Side-chain swaps in a minibinder against an Sco4008 domain protein

The target is the HTH-type transcriptional repressor Sco4008 C-terminal domain-containing protein from Actinomycetes.

Target sequence: MPFDVDDLPGYAEAIFDHLVARPDLMRLRLWKLLERPSATGLEPGAFRHKTAEVAQAQQHGDLARDMGPEDLLTMVLAAAQAWFWAIEGADAQEDVQSWSAQRLAEHRAAVVEAARRISEPKPARP

Starting binder sequence: SIITPTTIRTAISLTDTAWNLAMDIVDNPMSPEEKEKTEKTIDKLVKTATKLAELAAKLKEEEKQ

All structures and outcomes here are computed rather than measured, with each effect judged by comparing predicted interfaces.

Step 1. The prediction is that V26E weakens binding. Val26, in the binder's first helix, rests against target Tyr11, Ala14, Ile15 and His18, whereas glutamate only grazes target Pro2. The salt bridge to target Lys50 also passes from binder Asp27 to binder Asp24. Losing contact with this largely nonpolar patch probably explains the decline, and the starting design remains the current lead.

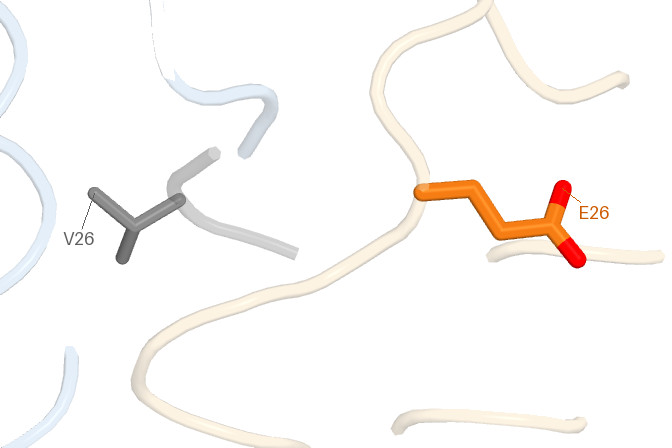
V26E, with the old binder laid onto the new pose, the old side chain gray and the new one orange; target residues, otherwise blue, are too distant to be drawn. The close-ups each come from a single predicted structure, whose polar contacts are dashed; the description keeps to bonds found in a majority of the models.

Step 2. Following W19M, the binder is expected to bind about as tightly as the current lead. Trp19, in the first helix, touches target Leu19, Leu25, Met26 and Arg29. Methionine keeps Leu25 and Arg29 and exchanges the others for target Leu42. One set of hydrophobic contacts seems to substitute for another, and the swap is not kept.

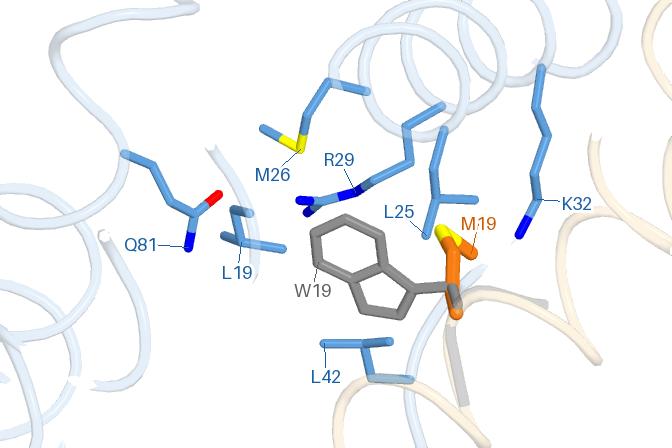
W19M among target Leu19, Leu25, Met26, Arg29 and Leu42.

Step 3. Against the current lead, E39D is predicted to leave binding about the same. Glu39, in the binder's second helix, makes a salt bridge and a backbone hydrogen bond with target Arg22. The shorter aspartate loses the hydrogen bond but lies against Arg22 and still pairs with its charge, which may be enough. Glu39 stays.

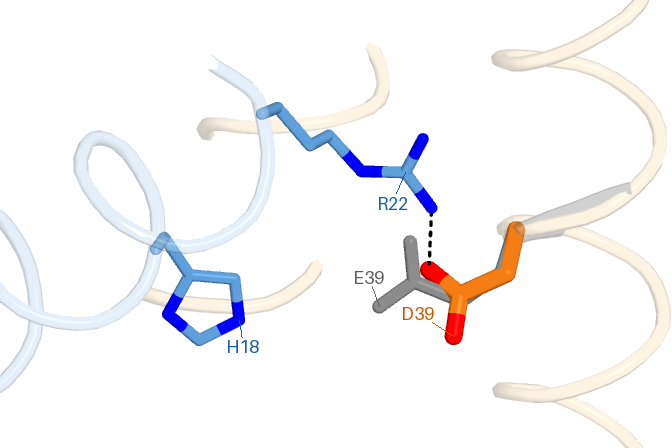
E39D beside target His18 and Arg22.

Step 4. In the modelled complex, A18E reduces affinity sharply. Ala18, in the binder's first helix, only brushes target Leu25. Glutamate presses against that leucine, while binder Val46 loses its contact with it and binder Val26 loses target Ile15. A larger, charged group probably fits poorly on this hydrophobic surface and disturbs the surrounding packing. The swap is discarded.

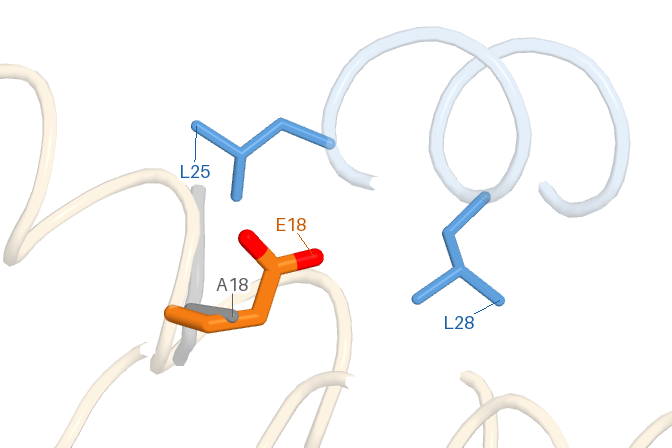
A18E with target Leu25 and Leu28.

Step 5. If A22S is made, predicted binding is essentially untouched. Ala22, in the binder's first helix, lightly touches target His18 and Leu25, while serine settles against His18 and hydrogen-bonds to it. Meanwhile, target Arg22 loses its backbone hydrogen bond with binder Glu39 and its contact with binder Ile42. Gain and loss may cancel, and serine is not adopted.

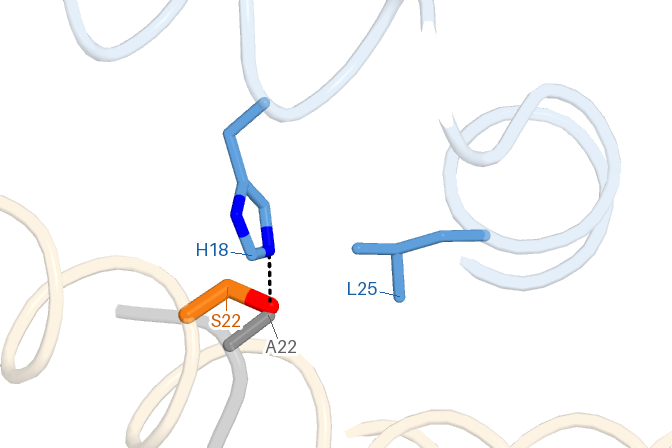
A22S near target His18 and Leu25.

Step 6. The expectation is that W19Y strengthens binding. Tyrosine keeps the tryptophan's contacts with target Leu19, Leu25 and Arg29 and gives up Met26, while binder Thr15 gains a contact with Arg29. The smaller aromatic ring may let the helix seat better while still reaching Leu19, which methionine does not. This variant becomes the current lead.

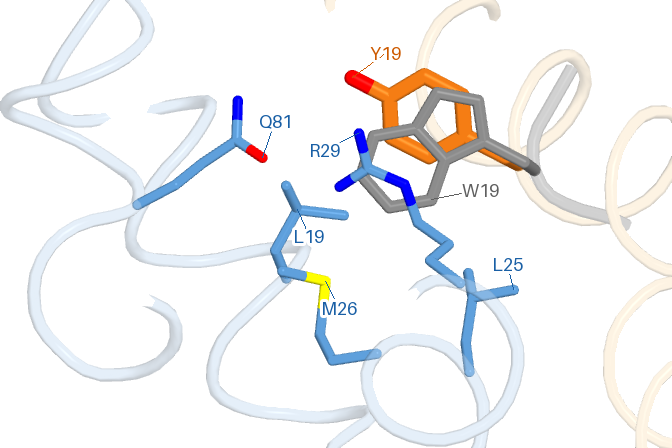
W19Y among target Leu19, Leu25, Met26, Arg29 and Gln81.

Step 7. Following V26A, the binder is predicted to hold the target less tightly. Alanine still touches target Ala14 and Ile15 but no longer reaches Tyr11 or His18. Binder Asp27 also loses its hydrogen bond to Tyr11, although binder Tyr19 gains one to target Gln81. Together with step 1, this suggests that the patch rewards valine's fuller nonpolar coverage. Val26 is retained.

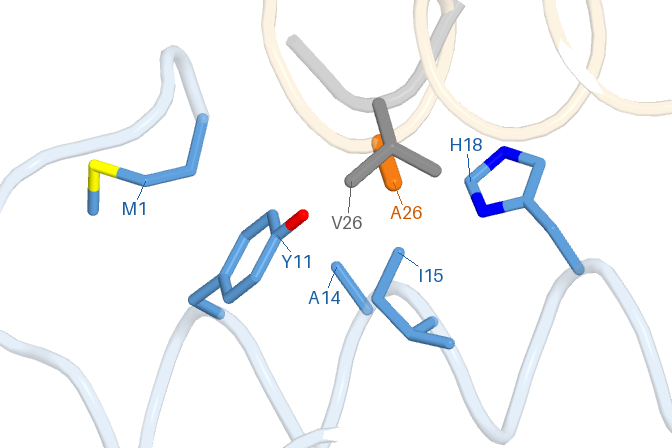
V26A with target Tyr11, Ala14, Ile15 and His18.

Step 8. Against the current lead, A53S is predicted to give a comparable binder. Ala53, in the binder's second helix, sits against target Trp31, and serine does the same. The added hydroxyl appears small enough to be accommodated but brings no new contact, so alanine stays.

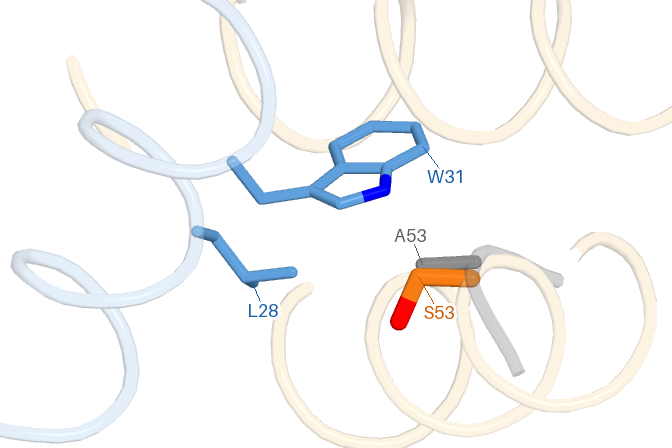
A53S beside target Leu28 and Trp31.

Step 9. In the computed complex, A53Y is an affinity-reducing change. Where alanine meets only target Trp31, tyrosine also reaches Leu28, Lys32 and Glu35. However, binder Ile8, Ala11 and Ile12 all lose contact with Trp31. The bulky ring probably makes its own contacts at the expense of the first helix, and it is not carried forward.

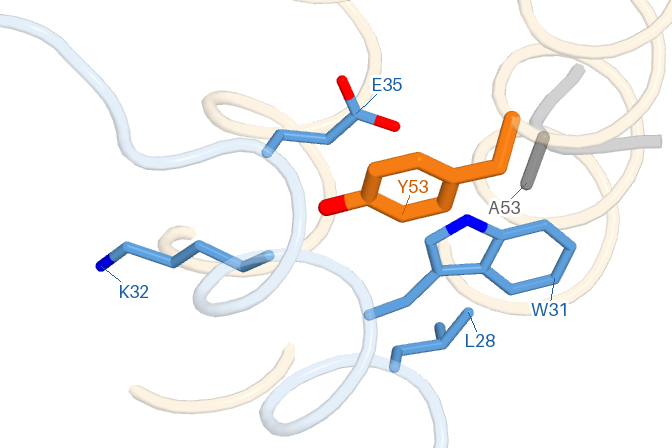
A53Y with target Leu28, Trp31, Lys32 and Glu35.

Step 10. If I8M is made, binding is expected to suffer. Ile8, early in the binder's first helix, touches target Trp31 and Glu35, and so does methionine. The contacts therefore do not explain the result, though the branched, less flexible isoleucine may fit more snugly. Ile8 stays.

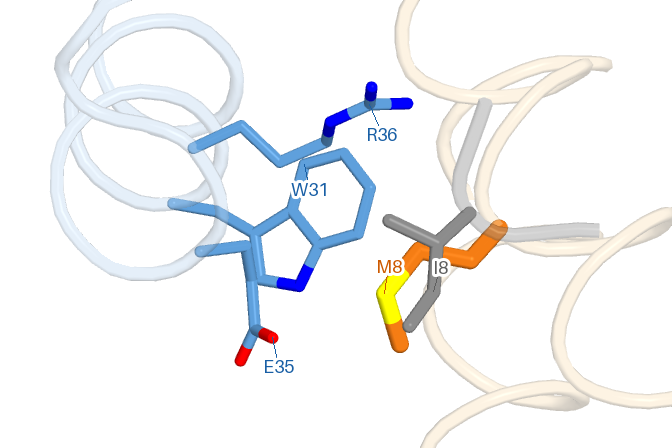
I8M near target Trp31, Glu35 and Arg36.

Step 11. The prediction is that I12F weakens binding. Ile12, a turn further along the same helix, lies against target Trp31, Lys32 and Arg36. Phenylalanine keeps these partners and adds target Glu35, but binder Ile8 loses its own contact with Glu35. The larger ring may crowd its neighbour, and the swap is dropped.

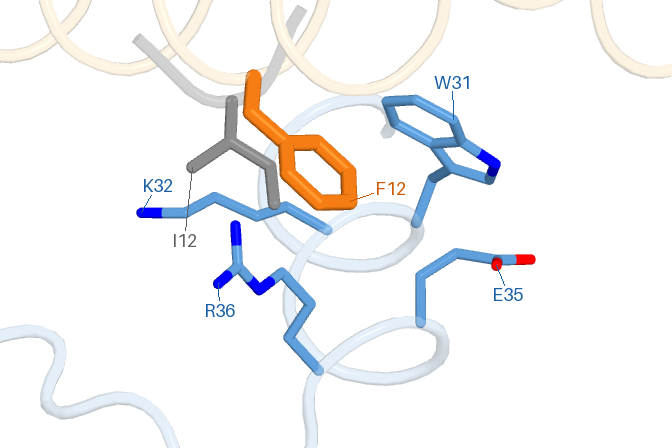
I12F among target Trp31, Lys32, Glu35 and Arg36.

Step 12. Following K35G, the binder is expected to bind about as tightly as before. Neither lysine nor glycine at this second-helix position makes a lasting contact with the target, which probably accounts for the result. Glycine generally destabilizes helices, but no cost to predicted binding emerges here. The current lead keeps Lys35.

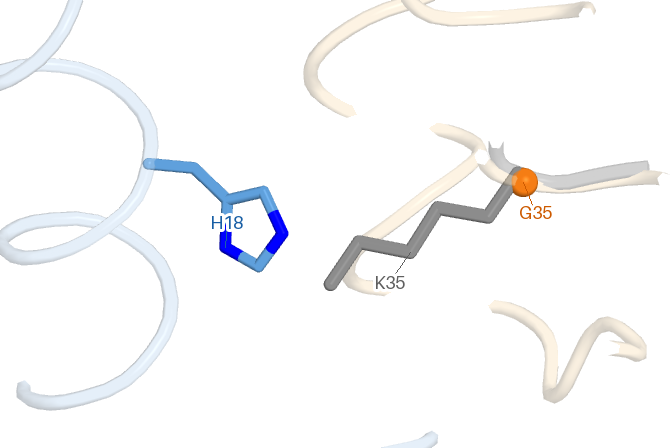
K35G with target His18.

Step 13. Against the current lead, R9Q is predicted to make little difference to binding. Arg9, in the binder's first helix, places a positive charge near target Arg36. Neutral glutamine removes that pairing of like charges and only skims Arg36. Any repulsion is presumably weak, and the swap is not kept.

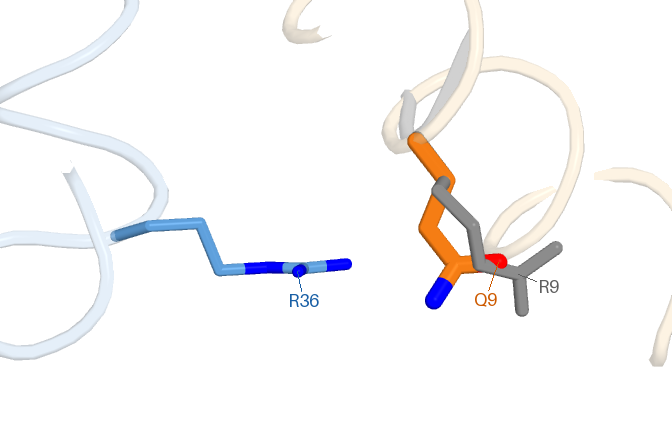
R9Q beside target Arg36.

Step 14. In the modelled complex, T50I is roughly neutral for affinity. Thr50, in the binder's second helix, makes glancing contact with target Leu28, whereas isoleucine sits against both Leu28 and target Asp24. The added packing brings no clear benefit, for reasons the contacts do not reveal. Thr50 stays.

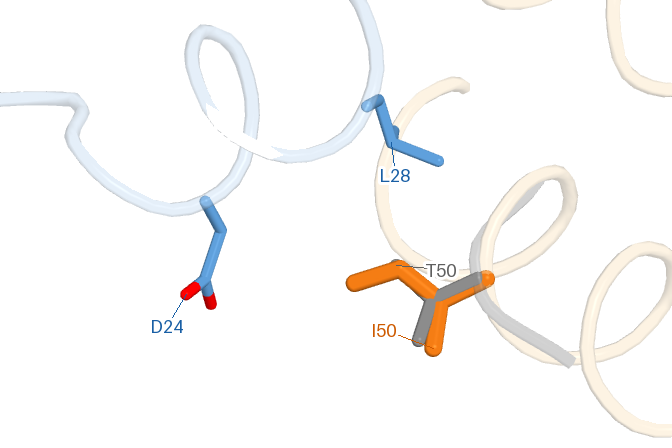
T50I with target Asp24 and Leu28.

Step 15. If A22V is made, predicted binding improves. In the current lead, binder Ala22 only grazes target Leu19 and Leu25, while valine makes full contact with Leu19. Binder Asp27 loses its hydrogen bond to target Tyr11, and binder Glu39 loses its salt bridge to target Arg22. Nonpolar bulk, which serine does not supply, appears to outweigh those polar losses. This variant, which also carries W19Y, becomes the current lead.

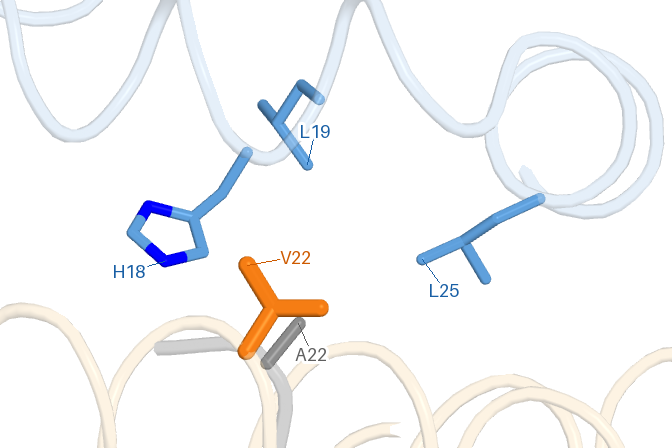
A22V near target His18, Leu19 and Leu25.

Step 16. The expectation is that V46I leaves binding about unchanged. Val46, in the binder's second helix, touches target Asp24, Leu25 and Leu28, and isoleucine exchanges Leu28 for target Arg22. Binder Glu39 regains its salt bridge with Arg22 as binder Ile42 loses contact with it. The trade seems even, and Val46 stays.

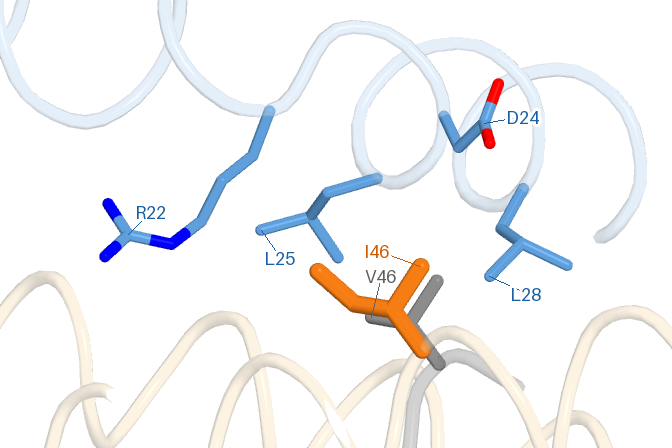
V46I among target Arg22, Asp24, Leu25 and Leu28.

The best design overall carries W19Y and A22V. It is predicted to bind far better than the starting design, and its interface is modelled with confidence.

Final binder sequence: SIITPTTIRTAISLTDTAYNLVMDIVDNPMSPEEKEKTEKTIDKLVKTATKLAELAAKLKEEEKQ

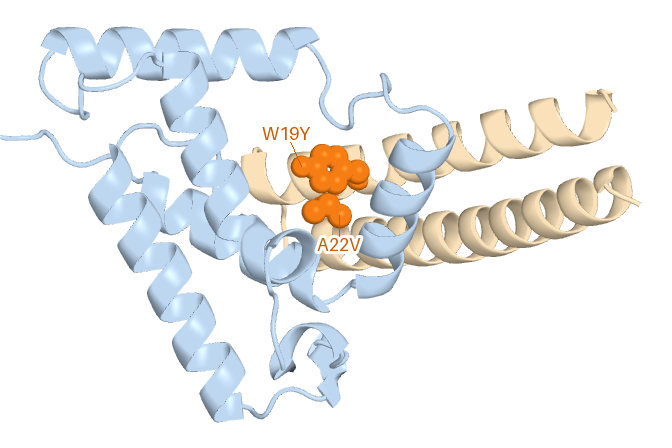
The whole final complex, with the target pale blue, the binder pale orange and the side chains changed by W19Y and A22V as orange spheres.

For this target, the predictions favor a closely fitted, mostly hydrophobic face on the binder's first helix. Tyrosine is the best residue tried at binder position 19, against target Leu19 and Arg29. Valine is preferred at position 22, against target Leu19, and at position 26, over target Tyr11, Ala14, Ile15 and His18. Around target Trp31, the preference is for isoleucine at binder positions 8 and 12 and a small residue, alanine or serine, at 53.

The final model also pairs binder Asp16, Asp27, Asp43 and Lys60 with target Lys32, Lys50, Arg22 and Glu35, respectively, although no swap tests these salt bridges directly. Binder positions 9, 35, 39, 46 and 50 tolerate the swaps tried without clear gain. The predictions favor avoiding glutamate at position 26 and above all at 18, a shortened side chain at 26, methionine at 8, and aromatic rings at 12 or 53, where new contacts come at the cost of existing ones.